# Changing a minibinder against CysQ

Our target was CysQ, a 3'(2'),5'-bisphosphate nucleotidase. The site on it was formed largely by loops, with parts of neighbouring helices and strands, and it mixed nonpolar side chains with charged ones and exposed backbone.

The target's sequence: MRWRPSASPTLTCRRRRRQCGARSGRPRPPPDFRKGGKPVPLEITPDLVDTVRAIALEAGRAILDVYHSDFTVRHKGDRSPVTEADERAETLIINAIRSRVGDHFPIVAEEAAEAGSIPEVGDAPFWLVDPLDGTKQFVNRQGEFTVNIALIEHRLPQLGVIHAPAIGATYWGSAQGAFAETEGAPARAIACRPLPEKRLVAVASRSHRNVETDSYLASHDVAEIMSSGSSIKFCLVASGRADVYPRLGRTMEWDTAAGHAIVRFAGGTVTDMAGIELLYAKPGFENPSFVARGAPPVPPGRR

The starting binder, 71 residues long: EIDFEKLLDRIYKVHQENDDVSFSDILILYGDVEFTKEEREEFKKVIEEKREYFTEEELELLKEFIEKNLV

Modelled complex:
């Protein structure tokens, strides 16, 4: 392709919501999925994957604008910190899904959900969004924070995108495979490695490991424990750089959905402690303790 | 095609911005980049051109990184 000038003007103020007020010119799809009609067929095309990746990259740029500023930290009740980056990224992602993918499926996003705005998800596909995973790392100027976008169908993740804007790395998974792209290098396919019988490489949270997670690791033949923040831990399993990621404790579905998709389509699993695959659309969107694992072992003795 | 100067510059900048994280841990974040034997030799030249930005320990870690990611 020949050289082309960049034509992305900074004031692409669109057109906003125009015109359309209460007049009958508003396009309204006839189907009301709340009335028990059949779910809209879900098709995850390469174009959809590219669109969601682009949304994650745009959110990442908005996050970096805040990251490199003198941002203010707020606290939500006794929960984790929040910044303008979380809020800007979430608004950007929601608006971009609605305008570029379509307003067909509910969007469950962390900040809106914690503010009490949780749409009904029913039997239709729905989005799970964590606009900034690793706010603690973000506040401490550690670049392991991520953007997380997932599409759920039949209670399982069918598409997941994780973007780490400070690092310049992006991971995604769908039925077309799992992939990684790092700025400066082309995208490539990734896969979990087969689980070794001994000397597992585990990955655990950088900022905090609880007694239960430490006990889990001690009860297994673990040769190395890598430390990482945010959903990047799923990406290390999905790319074959770690074998297990245990998290004993409470997480929310938006924390795990994108990473779960990437691990799943890289040939691994994400299960509860009883070995049952993590499911989505649970009441309250809470997860039990889980373990992400690499691929099933290769049978021994074969040449 | 890998842009080795851009890749090395990104690794350097991420390490500078994350002074609480070891260079070894930073390189883990780039472990999905793979090199052919020809690309290894090109990357080695770029590293040598910028050797003044790295300690001897960091240079050894970069060499190990290349070998781990060689295809």
């Amino acid at each position: 392709m020949r050289w082309r000038p960049s034509a992305s003007p900074t004031l692409t103020c669109r057109r906003r919501r125009r015109q359309c007020g209460a007049r009958s010119g508003r396009p309204r799809p006839p189907p009301d999925f709340r009335k028990g009609g059949k779910p809209v067929p879900l098709e995850i095309t390469p174009d959809l994957v590219d669109t969601v990746r682009a949304i994650a990259l745009e959110a990442g740029r908005a996050i970096l604008d805040v990251y490199h500023s003198d941002f203010t930290v707020r606290h939500k009740g006794d929960r984790s910190p929040v910044t303008e980056a979380d809020e800007r990224a979430e608004t950007l992602i929601i608006n971009a899904i609605r305008s570029r993918v379509g307003d067909h499926f509910p969007i469950v996003a962390e900040e809106a959900a914690e503010a009490g705005s949780i749409p009904e998800v029913g039997d239709a596909p729905f989005w799970l969004v964590d606009p900034l995973d690793g706010t603690k790392q973000f506040v401490n100027r550690q670049g392991e924070f991520t953007v997380n976008i997932a599409l759920i169908e039949h209670r399982l993740p069918q598409l997941g995108v994780i973007h780490a804007p400070a690092i310049g790395a992006t991971y995604w998974g769908s039925a077309q495979g799992a992939f990684a792209e790092t700025e400066g290098a082309p995208a490539r396919a990734i896969a979990c490695r087969p689980l070794p019988e001994k000397r597992l490489v585990a990955v655990a949270s950088r900022s905090h490991r609880n007694v239960e997670t430490d006990s889990y690791l001690a009860s297994h033949d673990v040769a190395e424990i890598m430390s990482s923040g945010s959903s990047i831990k799923f990406c290390l399993v999905a790319s074959g750089r770690a074998d297990v990621y245990p998290r004993l404790g409470r997480t929310m579905e938006w924390d795990t959905a994108a990473g779960h998709a990437i691990v799943r389509f890289a040939g691994g699993t994400v299960t509860d402690m009883a070995g049952i695959e993590l499911l989505y659309a649970k009441p309250g969107f809470e997860n039990p303790s889980f373990v992400a694992r690499g691929a099933p072992p290769v049978p021994p003795g074969r040449r | 095609e890998i842009d080795f100067e851009k890749l090395l510059d990104r690794i350097y900048k991420v390490h500078q911005e994350n002074d609480d994280v070891s260079f070894s841990d930073i390189l883990i974040l780039y472990g999905d980049v793979e090199f052919t034997k020809e690309e290894r030799e090109e990357f080695k030249k770029v590293i040598e051109e910028k050797r003044e930005y790295f300690t001897e320990e960091e240079l050894e870690l970069l060499k190990e990184f290349i070998e781990k990611n060689l295809v």

Every structure and every effect on binding here came from computation, and none from an experiment.

At the start, the binder's first helix offered K6 and R10 to the target's E183. Its second helix laid L29 and Y30 against the target's I167, and in the following loop D32 and E34 paired with target arginines. Each design was made from the best one so far, which I will call the incumbent.

## L27Y

For L27Y, the model expected binding to fall steeply. L27, in the binder's second helix, had no lasting contact with the target, yet with tyrosine there the binder could not be placed reliably. Interface contacts did not explain this; perhaps the larger ring disturbed the binder's own fold. The starting binder remained the incumbent.

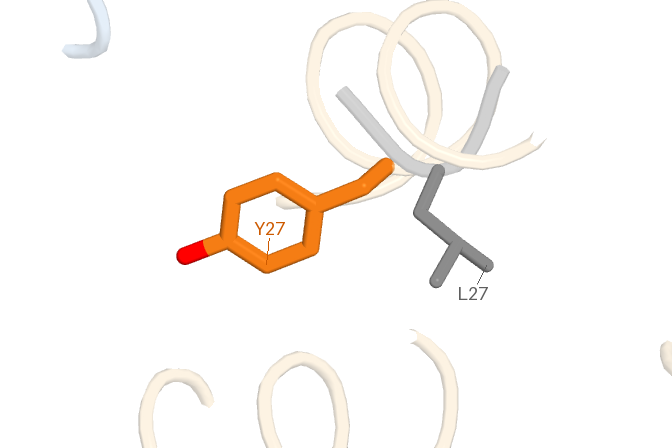
L27Y, with the old side chain gray and the new one orange; target residues, blue in close-ups, are too distant to appear here. Here and below, any dashes link polar atoms that lie close in one sampled model; a bond that most other predictions lack is treated as absent in the text.

## E1D/E17L/E34D

Introduced into the binder, E1D/E17L/E34D gave a predicted affinity that was badly compromised, and the design was dropped. The binder's terminal E1 had only grazed the target's G184 and P186, as its first-helix E17 had the target's H68 and R141. Its E34 had formed a salt bridge with the target's R188. No dependable complex emerged afterwards, so we could not tell which change did the damage.

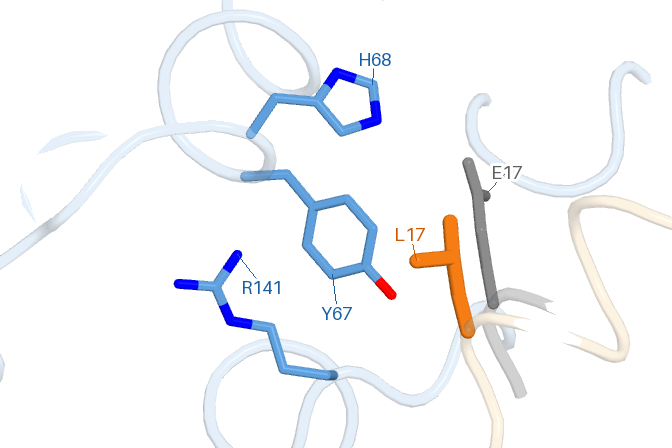
E17L beside the target's Y67, H68 and R141.

## E17Q/L29M/V33Y

Consider E17Q/L29M/V33Y. Relative to the incumbent, the modelled affinity was greatly lowered, and nothing was kept. The binder's E17 had been peripheral, but its L29 had rested against the target's I167, and its loop residue V33 against the target's T182 and A185. A longer chain and a bulky ring may have fitted poorly there, though the new binding geometry was too uncertain to show it.

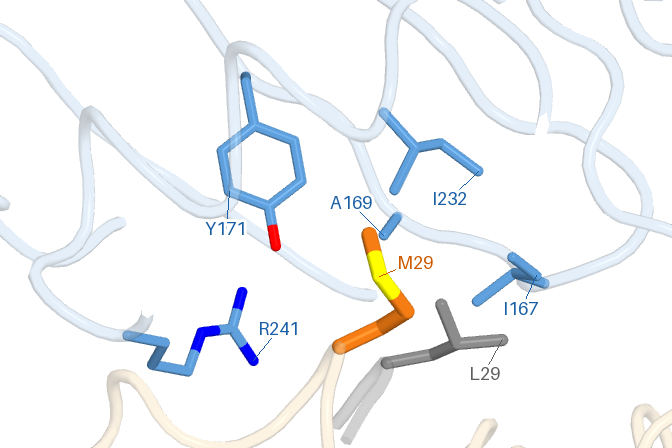
L29M among target residues including I167, Y171 and I232.

## E17S/I28Q/V33M

With E17S/I28Q/V33M, the computed affinity for the target fell, and the incumbent stood. In the second helix, the binder's I28 had leaned on the target's M226, with a backbone hydrogen bond to the target's R241. Glutamine made that position polar, while serine shortened position 17 and methionine lengthened position 33. The model found no convincing arrangement, leaving the cause open.

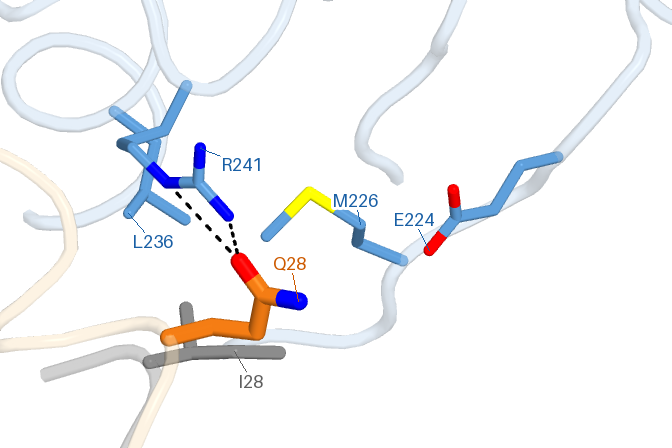
I28Q with the target's E224, M226, L236 and R241.

## I28D/L29V/D32E

Once I28D/L29V/D32E was made, the predicted interaction was severely undermined, and the design was discarded. The binder's D32 had hydrogen-bonded to the target's Y171 and S239 and formed salt bridges with its R188 and R241. Glutamate kept the charge but carried it farther out, while the other changes removed nonpolar surface from the second helix. Any of these might have mattered, and there was no trustworthy complex to inspect.

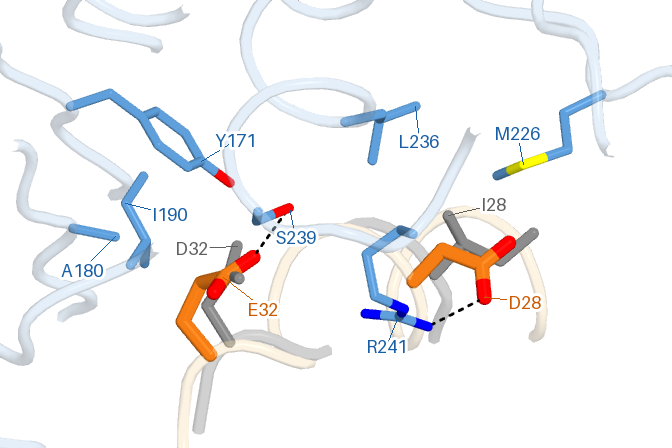
D32E and I28D with target residues including Y171, M226, S239 and R241.

## D20G

For D20G, the model expected binding to rise, and this design became the incumbent. D20, in the loop between the binder's first two helices, had only brushed the target's Q142, and glycine made no persistent contact. The contacts therefore offered no explanation. Glycine can adopt backbone angles that other residues avoid, so it may have let the loop relax.

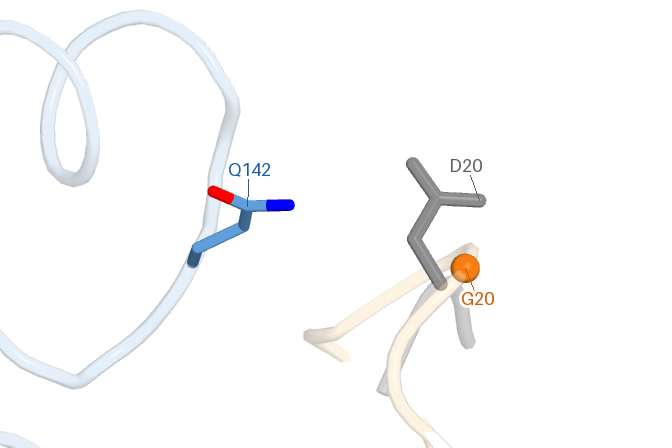
D20G near the target's Q142.

## L29V/Y30R/E34T

Introduced into the new incumbent, L29V/Y30R/E34T left the predicted affinity much weaker, and it was set aside. The binder's L29 had touched the target's I167 and I232. Its Y30 had lain against the target's I167 and T182 and hydrogen-bonded to the I167 backbone, while its E34 had paired with the target's R188. The changed binder had no reliable placement. Less nonpolar cover for I167 was a plausible cause, but no change was isolated.

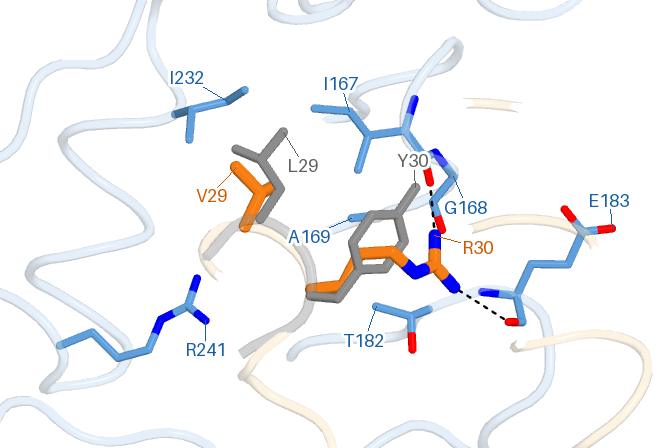
Y30R and L29V with target residues including I167, T182 and I232.

## N18S

Consider N18S. Relative to the incumbent, the predicted affinity was raised, so it was carried forward with D20G. At this binder loop position, serine preserved asparagine's hydrogen bond to the backbone of the target's G143 but gave up contact with its Q142. Next door, the binder's D19 gained a backbone-to-backbone hydrogen bond with the target's R141, although the binder's R10 lost its bond to the backbone of the target's P165. The smaller side chain may have helped the two loops meet.

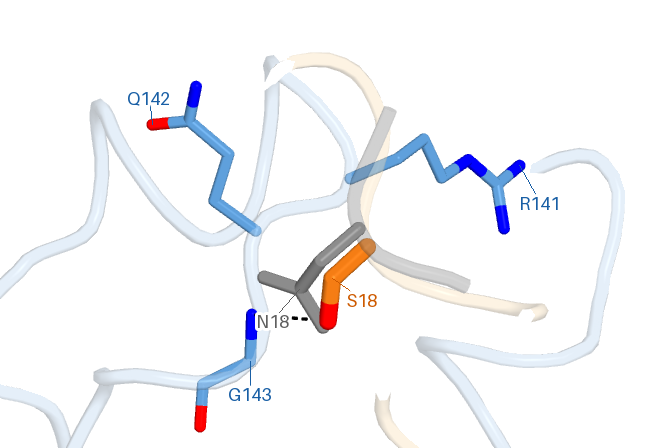
N18S beside the target's R141, Q142 and G143.

## V14T

With V14T, the modelled affinity stayed about where it was, and the change was not adopted. V14, in the binder's first helix, had made only glancing contact with the target's A166 and I167. Threonine settled against I167 and hydrogen-bonded to the A166 backbone. That bond may only have repaid the cost of taking a hydroxyl out of water.

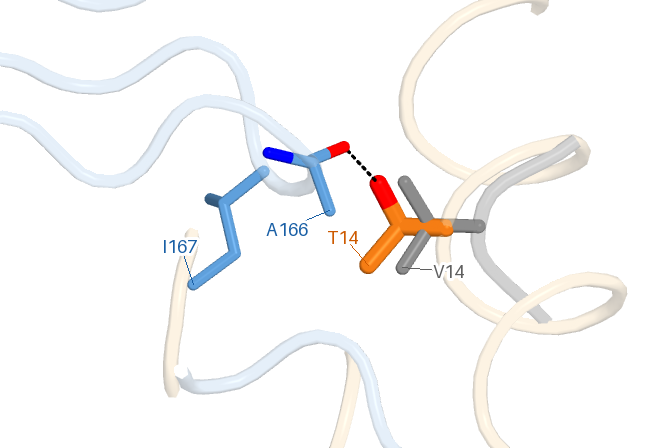
V14T beside the target's A166 and I167.

## V21L/E34R/V71E

Once V21L/E34R/V71E was made, the computed interaction was greatly strengthened, and all three changes entered the incumbent. The binder's loop residue V21 had contacted the target's Q142; the longer leucine reached its E144 and R206 as well. The binder's R34 still lay against the target's R188, but like charges now replaced the salt bridge. The binder's terminal position 71 stayed clear of the interface.

Elsewhere, the binder's V14 gained contact with the target's I167, and its I28 lost contact with the target's M226. Leucine's wider reach was an attractive explanation, but no design separated the three changes. We could infer that the salt bridge at position 34 was dispensable in this setting.

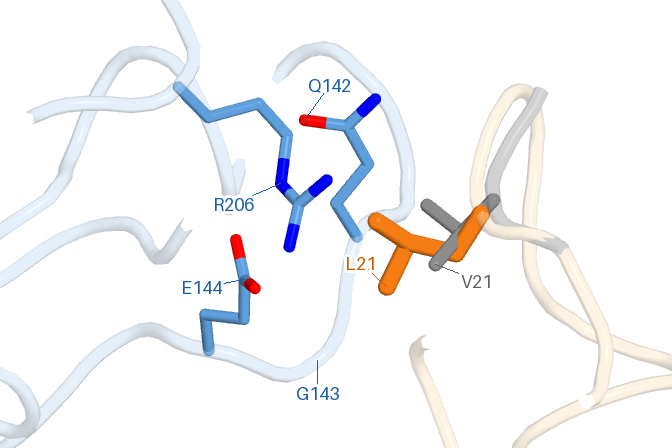
V21L, with the old binder laid onto the new pose, beside the target's Q142, G143, E144 and R206.

## D32F

For D32F, the model expected binding to fall, so aspartate stayed. The ring spread over the target's A169, Y171, A180, E181 and T182, but sacrificed the hydrogen bonds to its Y171 and S239 and the salt bridges to its R188 and R241. Among other shifts, the binder's K6 lost its salt bridge with the target's E183. Broader packing apparently could not replace a carboxylate among hydroxyls and arginines.

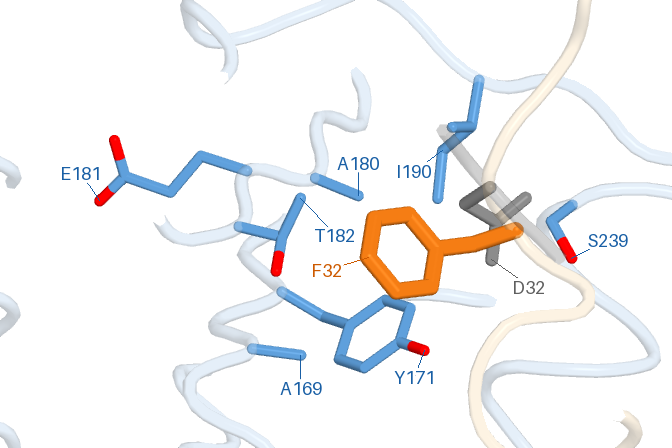
D32F among target residues including Y171, A180, T182 and S239.

## D9E/I28D/L29V

Introduced together, D9E/I28D/L29V gave a sharply reduced predicted affinity, and none was retained. In the binder's first helix, E9 still touched the target's W3 but lost aspartate's hydrogen bond to its S6. The binder's V29 kept the target's I167 but no longer reached its E144 or I232. The binder's D28 met the target's M226, placing a charge against a nonpolar side chain.

The target's R241 also lost its hydrogen bond to the binder's backbone at position 28 and its salt bridge with the binder's D32, while the binder's like-charged K68 came near. Thinner packing and disrupted charge pairing may both have contributed.

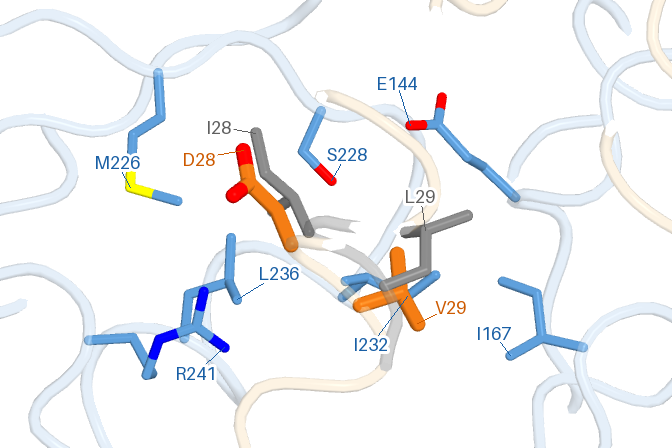
L29V and I28D with target residues including E144, I167, M226, I232 and R241.

## E1K

Consider E1K. Relative to the incumbent, the expected affinity was essentially neither raised nor lowered, and glutamate stayed. Either residue at the binder's N terminus merely skimmed the target's G184 and P186, which probably explained why reversing the charge mattered so little.

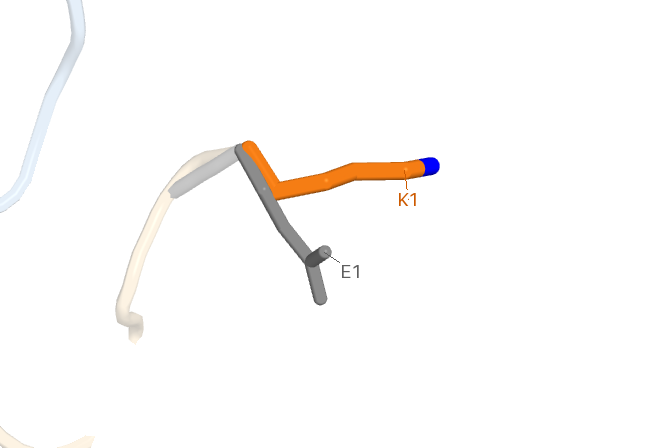
E1K, with no target residue near enough to be drawn.

## V14T/S24K/Y30L

With V14T/S24K/Y30L, the predicted affinity fell, and the incumbent was unchanged. The binder's T14 again bonded to the backbone of the target's A166, and position 24, in the second helix, made no stable contact before or after. The binder's L30 preserved contact with the target's I167 and T182 but lacked tyrosine's hydrogen bond.

Other losses included the binder's K6 salt bridge to the target's E183 and its L21 contact with the target's R206. Since V14T alone had been neutral earlier, Y30L was a reasonable suspect, though S24K could not be excluded.

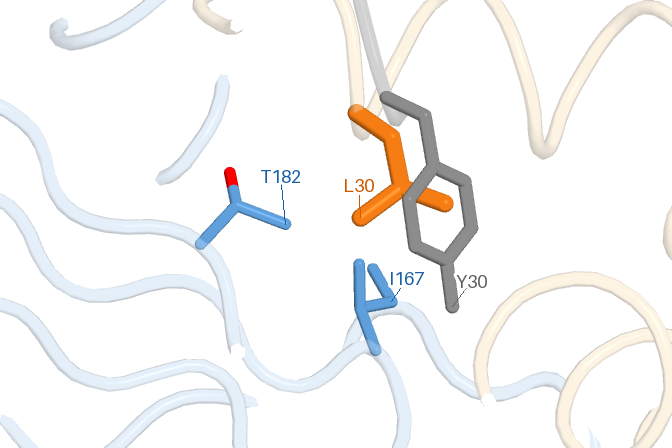
Y30L beside the target's I167 and T182.

## D19P

Once D19P was made, the modelled interaction was preserved much as in the incumbent, which kept its place. The backbone of the binder's D19 had hydrogen-bonded to the target's R141 and Q142. Proline, which has no backbone NH, rested against R141 instead. The binder's S18 regained a bond to the target's G143, and its I28 a contact with the target's M226, while its V14 and E17 lost contacts. Gains and losses seemed to cancel.

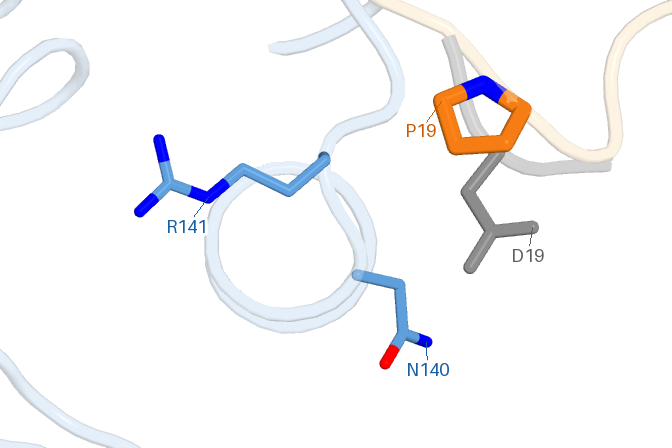
D19P beside the target's N140 and R141.

## Y30M

For Y30M, the model expected binding to fall, and tyrosine was retained. Methionine still lay against the target's I167 and T182, but the hydrogen bond to the I167 backbone disappeared, as it had with leucine. Because this change came alone, it was better evidence that tyrosine's hydroxyl, perhaps helped by its rigid ring, contributed something beyond nonpolar contact.

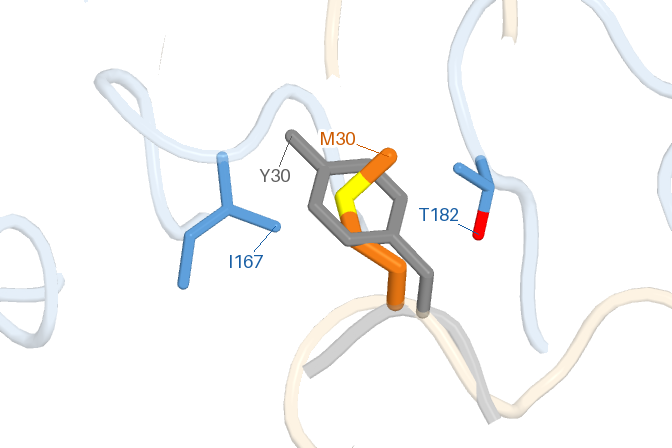
Y30M beside the target's I167 and T182.

## K68E

Introduced into the binder, K68E gave a computed affinity that was roughly conserved, and it was not taken up. Neither residue at this position in the binder's fourth helix engaged the target consistently. The binder's I28 recovered contact with the target's M226, without evident benefit.

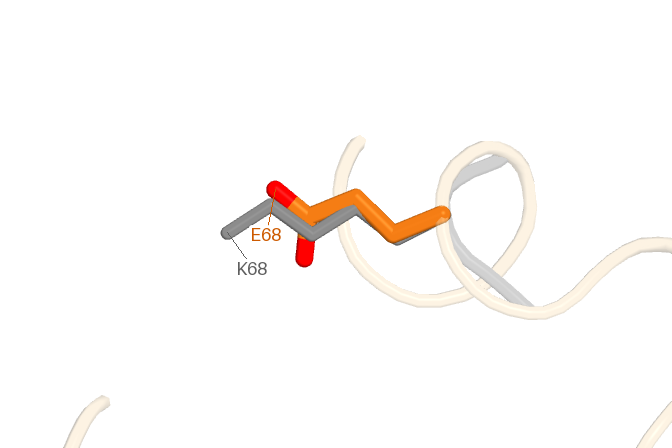
K68E, with no target residue close enough to appear.

## The final design: N18S/D20G/V21L/E34R/V71E

The best design overall carried N18S/D20G/V21L/E34R/V71E. Its predicted binding was far stronger than that of the starting binder, and its interface was modelled with confidence.

Its sequence: EIDFEKLLDRIYKVHQESDGLSFSDILILYGDVRFTKEEREEFKKVIEEKREYFTEEELELLKEFIEKNLE

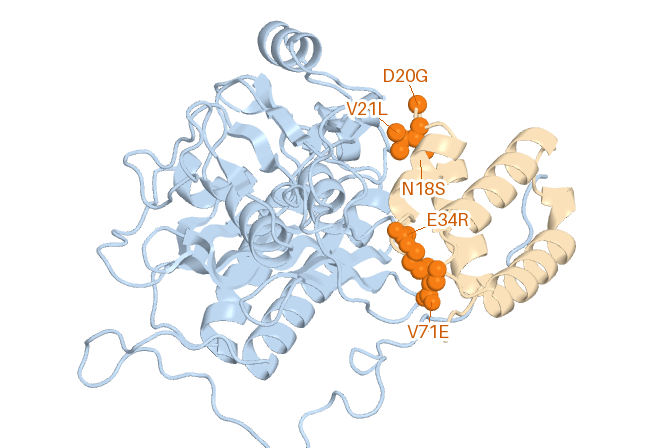
The whole final complex, with the target pale blue, the binder pale orange and the side chains that differ from the start as orange spheres.

## What CysQ wanted from a binder

The predictions favored nonpolar cover for the target's I167, with hydrogen bonds to the backbone around it. On the binder, that meant tyrosine at 30 and probably leucine at 29, although position 29 was only ever changed alongside others. They also favored aspartate at 32, facing the target's Y171, S239, R188 and R241. The binder's K6 and R10 paired with the target's E183, and its Y12, K50, Y53 and F54 gathered around the target's W3, but none of these was varied.

Room for predicted improvement lay in the loop after the binder's first helix: a small serine at 18, glycine at 20 and, as part of a joint change, the longer leucine at 21. Binder positions 1 and 68 tolerated charge reversal, 14 tolerated threonine, 19 tolerated proline, and 34 did not have to be acidic.

The predictions argued against replacing the binder's Y30 with a plain nonpolar side chain, trading its D32 for an aromatic ring, or putting tyrosine at 27. Designs with a polar residue at 28 or a larger one at 33 also fared poorly, though always in combination with other changes, so isoleucine and valine remained the safer choices there.